Scientist: Our target is a monooxygenase from Bacillota, or possibly one domain of it, and the binder is a 93-residue minibinder.

The target sequence is: MNKGTAEGEKQMTVAEAIREYVNETEGLEFYEQEPEKGLGILVKGDNSYMETIMNLTKYFDDHNVDDVNMELEGMYVECQGDDTIVYFPELEAQL

The starting design is: LPKGAIKMAIFAFGEIAEKRDFTKREEVVYFVLMEAAVGRGVDPKNLEEALDIAIDVYEEEKEKGLVDPNEILTREQVERIAKRIVEIFRKQN

In silico complex, binder last:
């Protein structure tokens, strides 16, 4: 991807991009009950956590969010009944 | 860790998992193991080989009673198993 065409106002941090994506996406909520585990996304039961993660990474690309390895390191998933929680332990929980 | 390695792992796993008949629980287990393996230096281009190792290791873990097949892995279990996956992967490569 040529970076010379990137919009300056579309440069976001990883956390900002996750927040916008979650707020724009039906079926996703922040999971704030265990803040010591990092930033959490609750994926409600009829939504795929794998599609959510894949679409989020496409969202990063679309908004020129670069160098995301550190922020995504240690990402993990827990089942909570029919729901799924995706955690980003290198990021602070949503407040 | 190479730039974009985790993103490559996510997309690679998604494509591989689409072709496999994993249950939702199995998919979660293998995804977290593959993310951990890539974080420990497995090249995402070799993800399917690493996944085949993970399947064998996870089956062994279940047979030995070291994991509960009805639960997702704890973070400590993921770290332990991923280290073992990477160790085996490196011996084969």

What does the site look like?

Colleague: It spans a helical part of the target, including Y49, M50, I53 and M54, the loop residue M75, and a strand carrying Y76 to C79. The binder meets it mainly with its first two helices. Every structure and outcome we discuss is a computational prediction, not a measurement.

Scientist: With the starting design as the reference, what does K7->I in the binder's first helix do?

Colleague: It ranks about the same, so the reference stays. K7 lies against target T57 and V68 and forms a salt bridge with target D61. Isoleucine keeps only the V68 contact, and the binder's first two residues let go of target N69. The salt bridge appears dispensable.

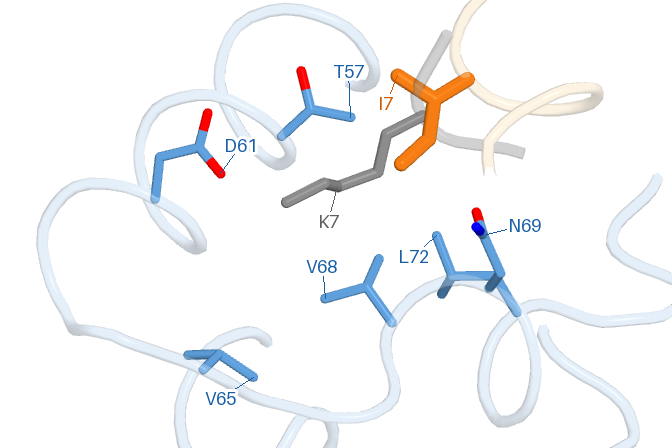
K7->I near target T57, D61 and V68, with the old side chain gray, the new one orange and target residues blue. Dashes in these pictures mark polar contacts in a single prediction; the discussion ignores those that don't recur across predictions.

Scientist: What about I10->Y, one turn along that helix?

Colleague: That design is inferior by the score. I10 nestles among target I53, M54 and M75, whereas the tyrosine design cannot be placed with confidence. This hydrophobic patch probably has no room for a large ring with a polar tip.

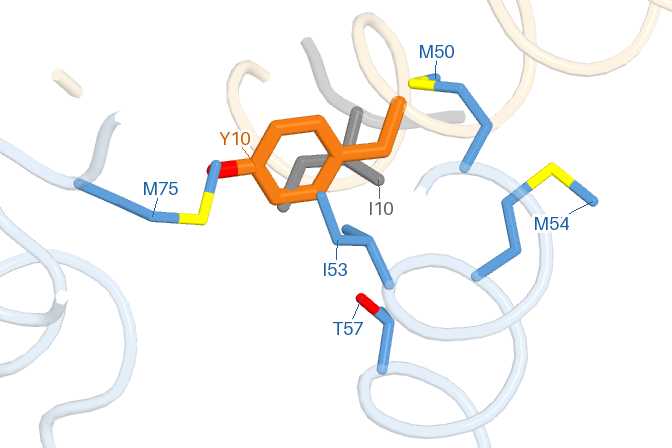
I10->Y beside target I53, M54 and M75.

Scientist: And F31->M, in the second helix?

Colleague: It ranks lower, and F31 stays. The phenylalanine touches target Y49, M50, I53, M75 and V77, bridging the helical and strand sides of the site. Methionine yields no reliable pose. Since it too is hydrophobic, I infer that the shape and rigidity of the ring matter.

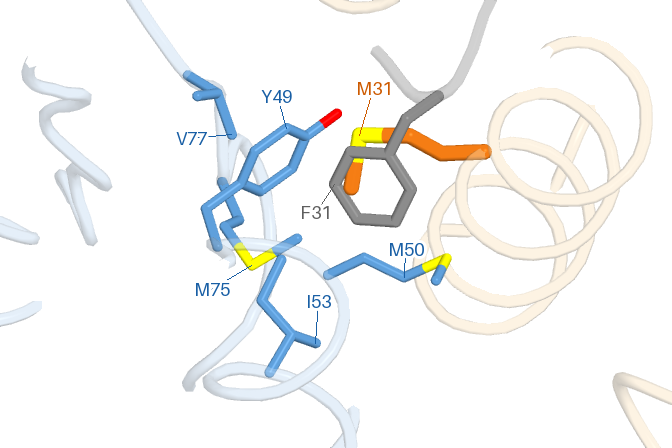
F31->M among target Y49, M50, I53, M75 and V77.

Scientist: How does P2->L fare, in the binder's opening loop?

Colleague: It is level with the reference and is not kept. The backbone of P2 hydrogen-bonds to target N69, which leucine only grazes. A few contacts elsewhere also go, including binder L1 with N69, so this end of the chain seems to contribute little.

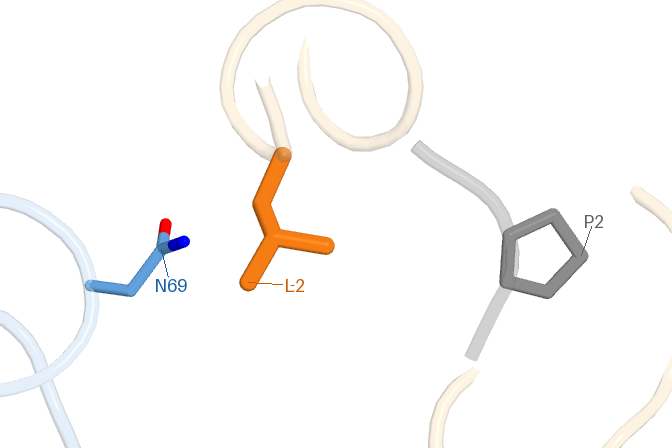
P2->L near target N69, with the old binder laid onto the new pose.

Scientist: What happens with I72->N, in a later binder loop?

Colleague: This design is far superior by the score and becomes the reference. Isoleucine simply rests against target E78. Asparagine keeps that contact and adds a hydrogen bond to the backbone of target C79, which binder R25 now touches too. An amide suits the exposed backbone of a strand, and this plausibly outweighs the losses elsewhere, among them the bond from binder K24 to target T84.

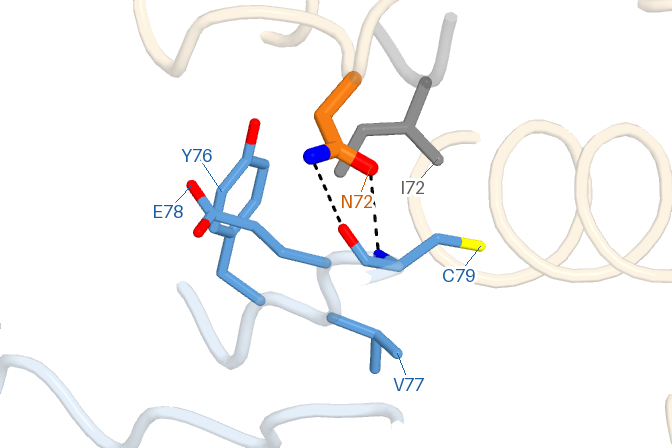
I72->N alongside target Y76, V77, E78 and C79.

Scientist: With N72 in place, what does F31->W give?

Colleague: A design that ranks far lower. Tryptophan still reaches target Y49, M75 and V77, but loses M50 and I53, and the binder shifts on the target. The larger ring apparently cannot settle where phenylalanine does.

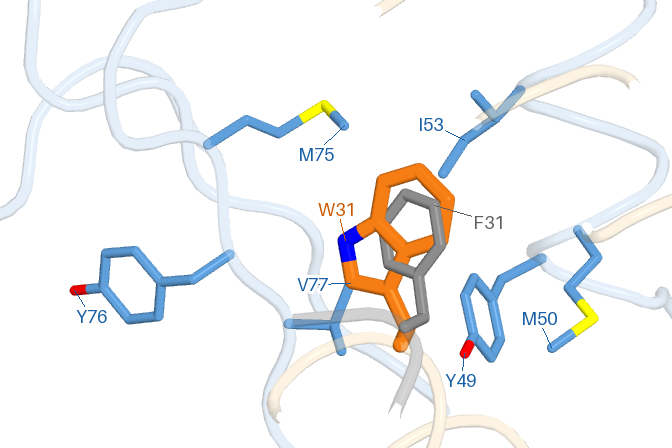
F31->W with target Y49, M50, I53, M75 and V77.

Scientist: And E27->L, also in the second helix?

Colleague: It is far inferior by the score. In the reference, E27 lies against target Y49 and hydrogen-bonds to it through both backbone and side chain. Leucine preserves the packing and the backbone bond, but its side chain has no polar group. That missing bond is the likely cause.

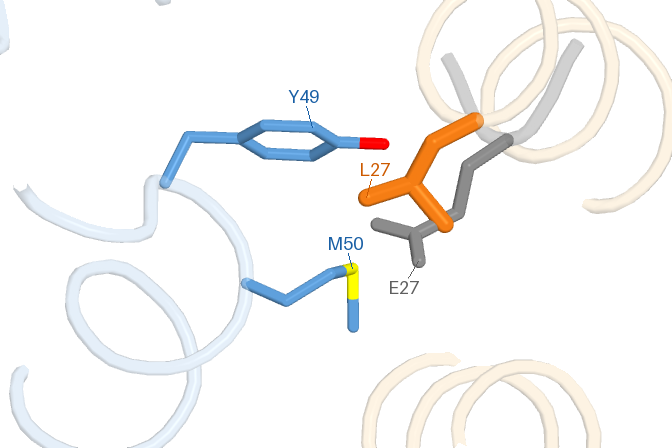
E27->L next to target Y49 and M50.

Scientist: Back in the first helix, how does F13->R do?

Colleague: It ranks far below the reference. F13 leans on target M50, and with arginine there is no trustworthy model of the complex. A charged group is probably poorly accommodated against that methionine, although without a pose the details are unknown.

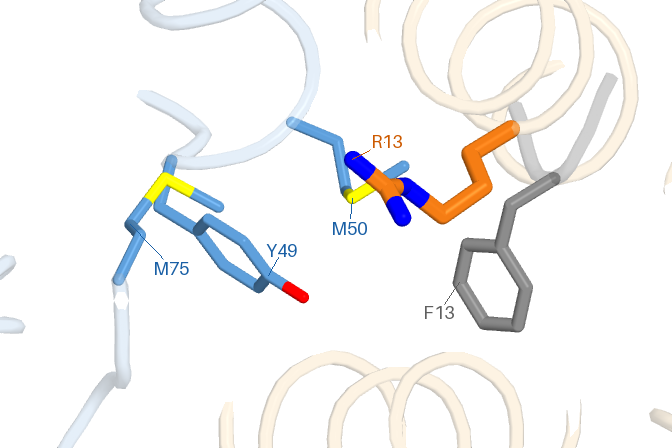
F13->R near target Y49, M50 and M75.

Scientist: What about G4->Q, in the opening loop?

Colleague: By the score it is far inferior. G4 only brushes target N69, yet the glutamine design has no dependable pose. The contacts do not explain this. Perhaps the binder's own fold needs glycine's small size or unusual backbone angles.

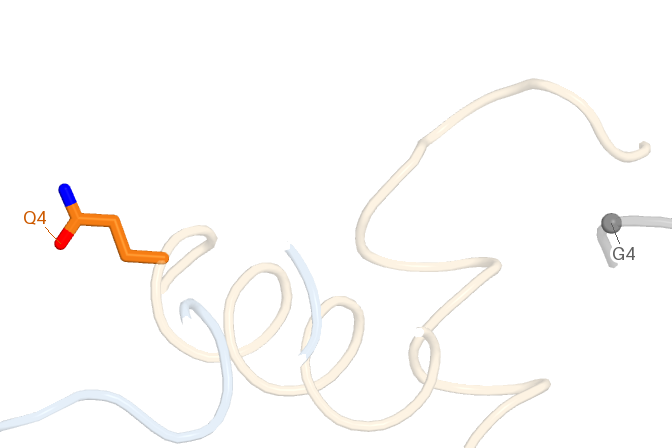
G4->Q laid onto the earlier design's pose, with no target residue close enough to draw.

Scientist: What does E35->L do in the second helix?

Colleague: It ranks higher and is carried forward with N72. E35 sits against target M75, while leucine hardly reaches it. Meanwhile, binder L1, P2 and I6 give up contacts with target N69, L1 and I6 meet target E73, and binder V28 meets target E78. Removing a negative charge near the acidic E73 may help, but the local contacts do not settle the reason.

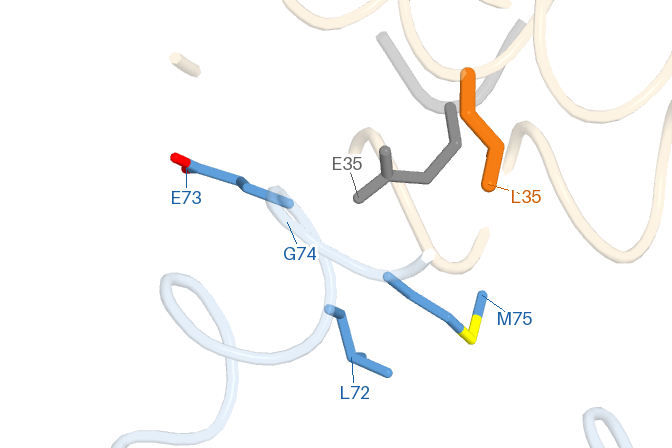
E35->L near target L72, E73, G74 and M75.

Scientist: And L1->H, at the very start of the binder?

Colleague: The ranking is essentially unchanged, so L1 stays. Histidine lies against target E73 just as leucine does. Binder K7 and F11 pick up contacts with target T57, without evident benefit.

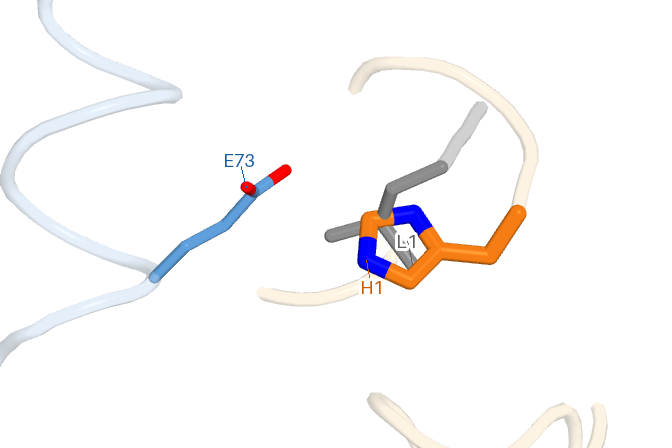
L1->H beside target E73.

Scientist: How does K24->R compare, in the second helix?

Colleague: It roughly ties with the reference and is not adopted. Lysine touches target C79 and hydrogen-bonds to the backbone of target D82, while arginine bonds to target T84 instead. Both are long, positively charged donors, and one polar contact seems to substitute for the other.

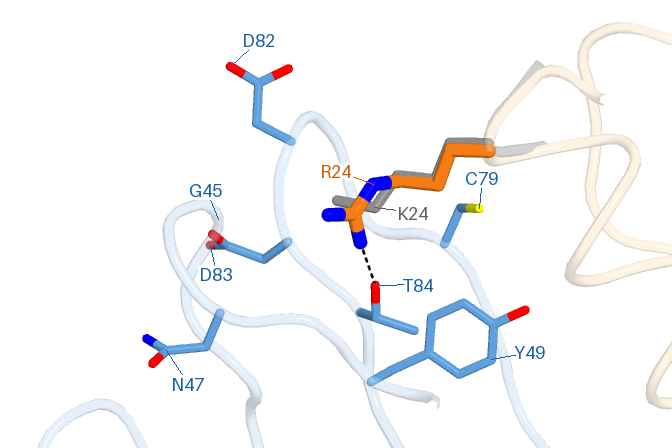
K24->R with target C79, D82, D83 and T84.

Scientist: What comes of G4->E?

Colleague: That design ranks far lower. Glycine's glancing contact with target N69 again offers no explanation, and the glutamate design cannot be reliably positioned. Neutral glutamine and charged glutamate fare alike, which points to size or backbone geometry more than charge.

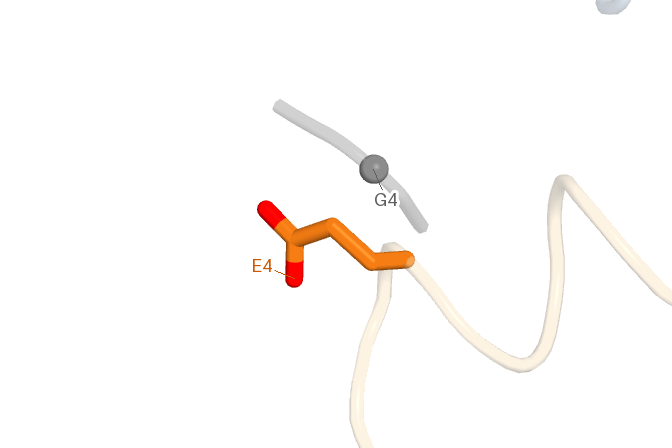
G4->E laid onto the earlier design's pose, with no target residue near enough to show.

Scientist: And F31->H?

Colleague: It is far inferior by the score. Histidine keeps target Y49 and M50 and forms a hydrogen bond to Y49, but loses target I53, M75 and V77. Binder E27 also loses its bond to Y49. A smaller, polar ring seems a poor match for this hydrophobic hollow, where methionine and tryptophan also fall short of phenylalanine.

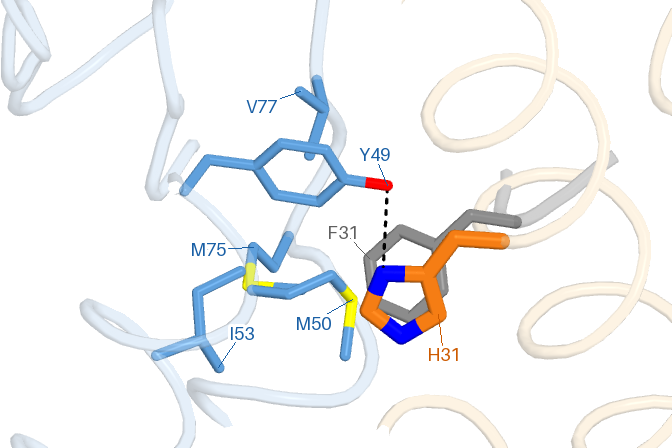
F31->H among target Y49, M50, I53, M75 and V77.

Scientist: What about I6->H, early in the first helix?

Colleague: It comes out about even, and I6 stays. Either side chain rests against target L72 and E73. Binder K7 and I10 gain some packing while L1 loses its own. The position appears to tolerate a more polar residue.

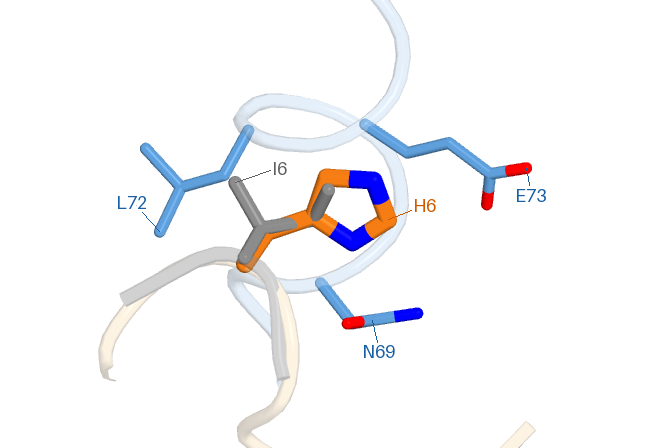
I6->H near target N69, L72 and E73.

Scientist: How does E27->K turn out?

Colleague: It ranks far lower. Lysine still lies against target Y49, with a backbone hydrogen bond, but glutamate's side-chain bond is gone. Renewed contacts between the binder's N-terminal residues and target N69 do not compensate. Neither lysine nor leucine has a side chain that can accept a hydrogen bond from tyrosine, which is probably what this position needs.

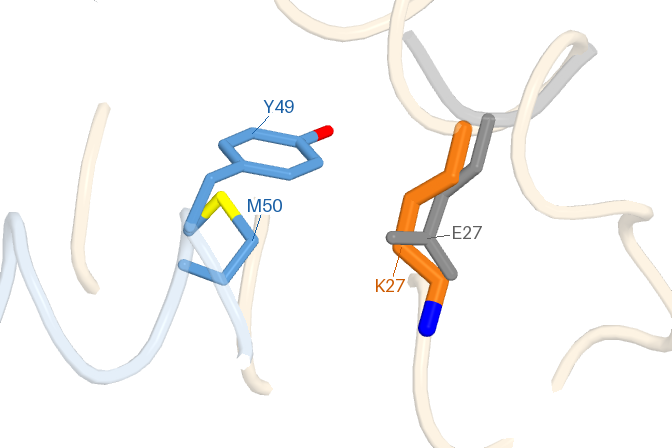
E27->K next to target Y49 and M50.

Scientist: What is the effect of F11->N, in the first helix?

Colleague: The design is comparable by the score, and the reference stands. F11 covers target M54 and K58, whereas asparagine only skims M54 and T57. The binder's N-terminal residues also trade target E73 for N69 and D67. Either those contacts compensate or this ring adds little.

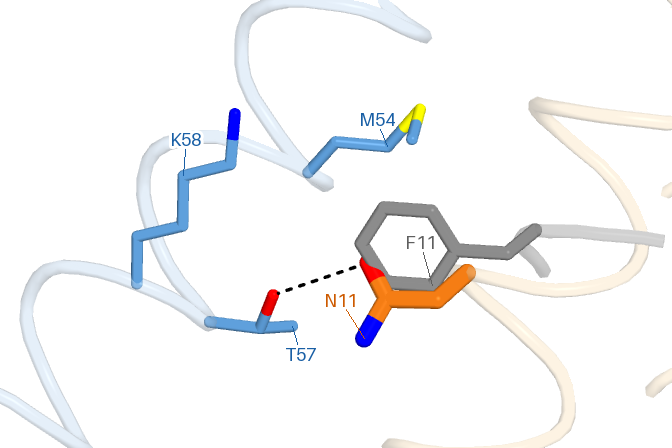
F11->N facing target M54, T57 and K58.

Scientist: And L73->V, next to N72 in the binder's loop?

Colleague: It ranks alongside the reference, so L73 remains. Both residues hydrogen-bond to target Y76 through their backbone, which may be why shortening the side chain makes little difference.

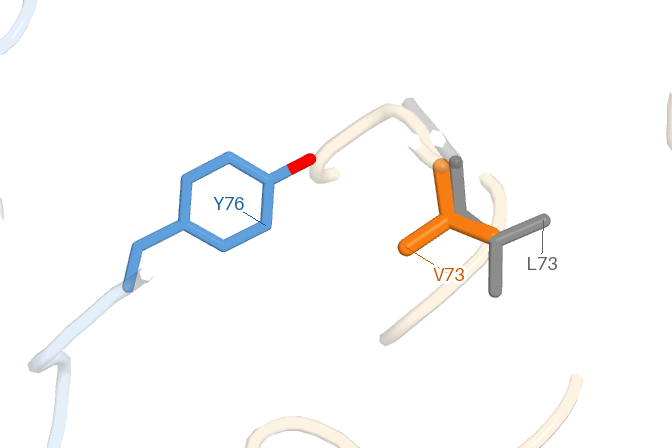
L73->V beside target Y76.

Scientist: What does V32->M do in the second helix?

Colleague: It is superior by the score and becomes the reference. Methionine touches target Y76 and V77, as valine does. Elsewhere, binder K7 gains target T57 and L72, binder I10 trades target M75 for M50, and binder V28 and L73 lose contacts with target E78 and Y76, respectively. The longer, flexible side chain may fit the strand more snugly, though the contacts alone do not establish that.

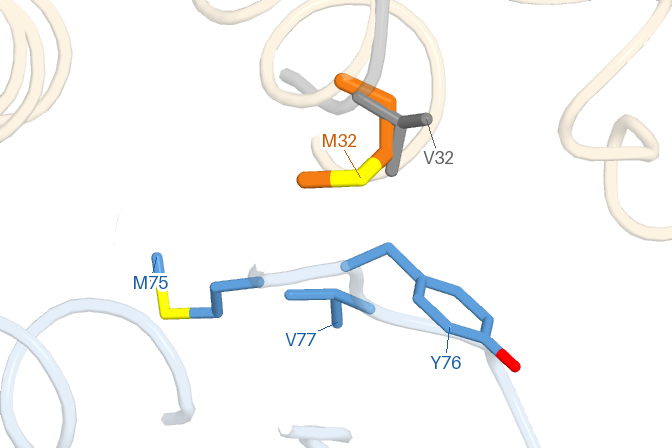
V32->M against target M75, Y76 and V77.

Scientist: Which design is best overall?

Colleague: The one combining I72->N, E35->L and V32->M. It ranks far higher than the start, and its interface is predicted with confidence.

Its sequence is: LPKGAIKMAIFAFGEIAEKRDFTKREEVVYFMLMLAAVGRGVDPKNLEEALDIAIDVYEEEKEKGLVDPNENLTREQVERIAKRIVEIFRKQN

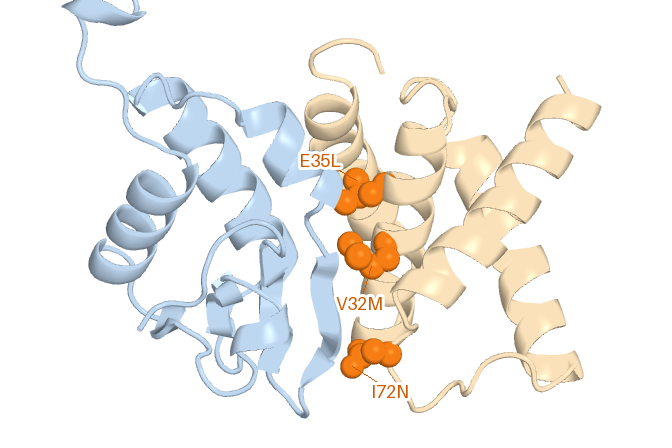
The whole final complex, with the target pale blue, the binder pale orange and the side chains that differ from the start as orange spheres.

Scientist: So what does this target want from a binder?

Colleague: The predictions favor a closely fitted hydrophobic center. On the binder, that means phenylalanine at 31 between target Y49, M50, I53, M75 and V77, isoleucine at 10 against target I53 and M54, and phenylalanine at 13 on target M50. Methionine is preferred to valine at 32, over target Y76 and V77, and leucine to glutamate at 35.

Around that center, they favor two polar side chains: glutamate at 27 to hydrogen-bond with target Y49, and asparagine at 72 to reach the backbone of target C79. Binder positions 1, 2, 6, 7, 11, 24 and 73 each tolerate the one alternative tried.

For predicted binding, avoid altering the ring at 31, putting tyrosine at 10 or arginine at 13, or removing the hydrogen-bond acceptor at 27. Glycine at 4 is also best kept, even though it scarcely meets the target.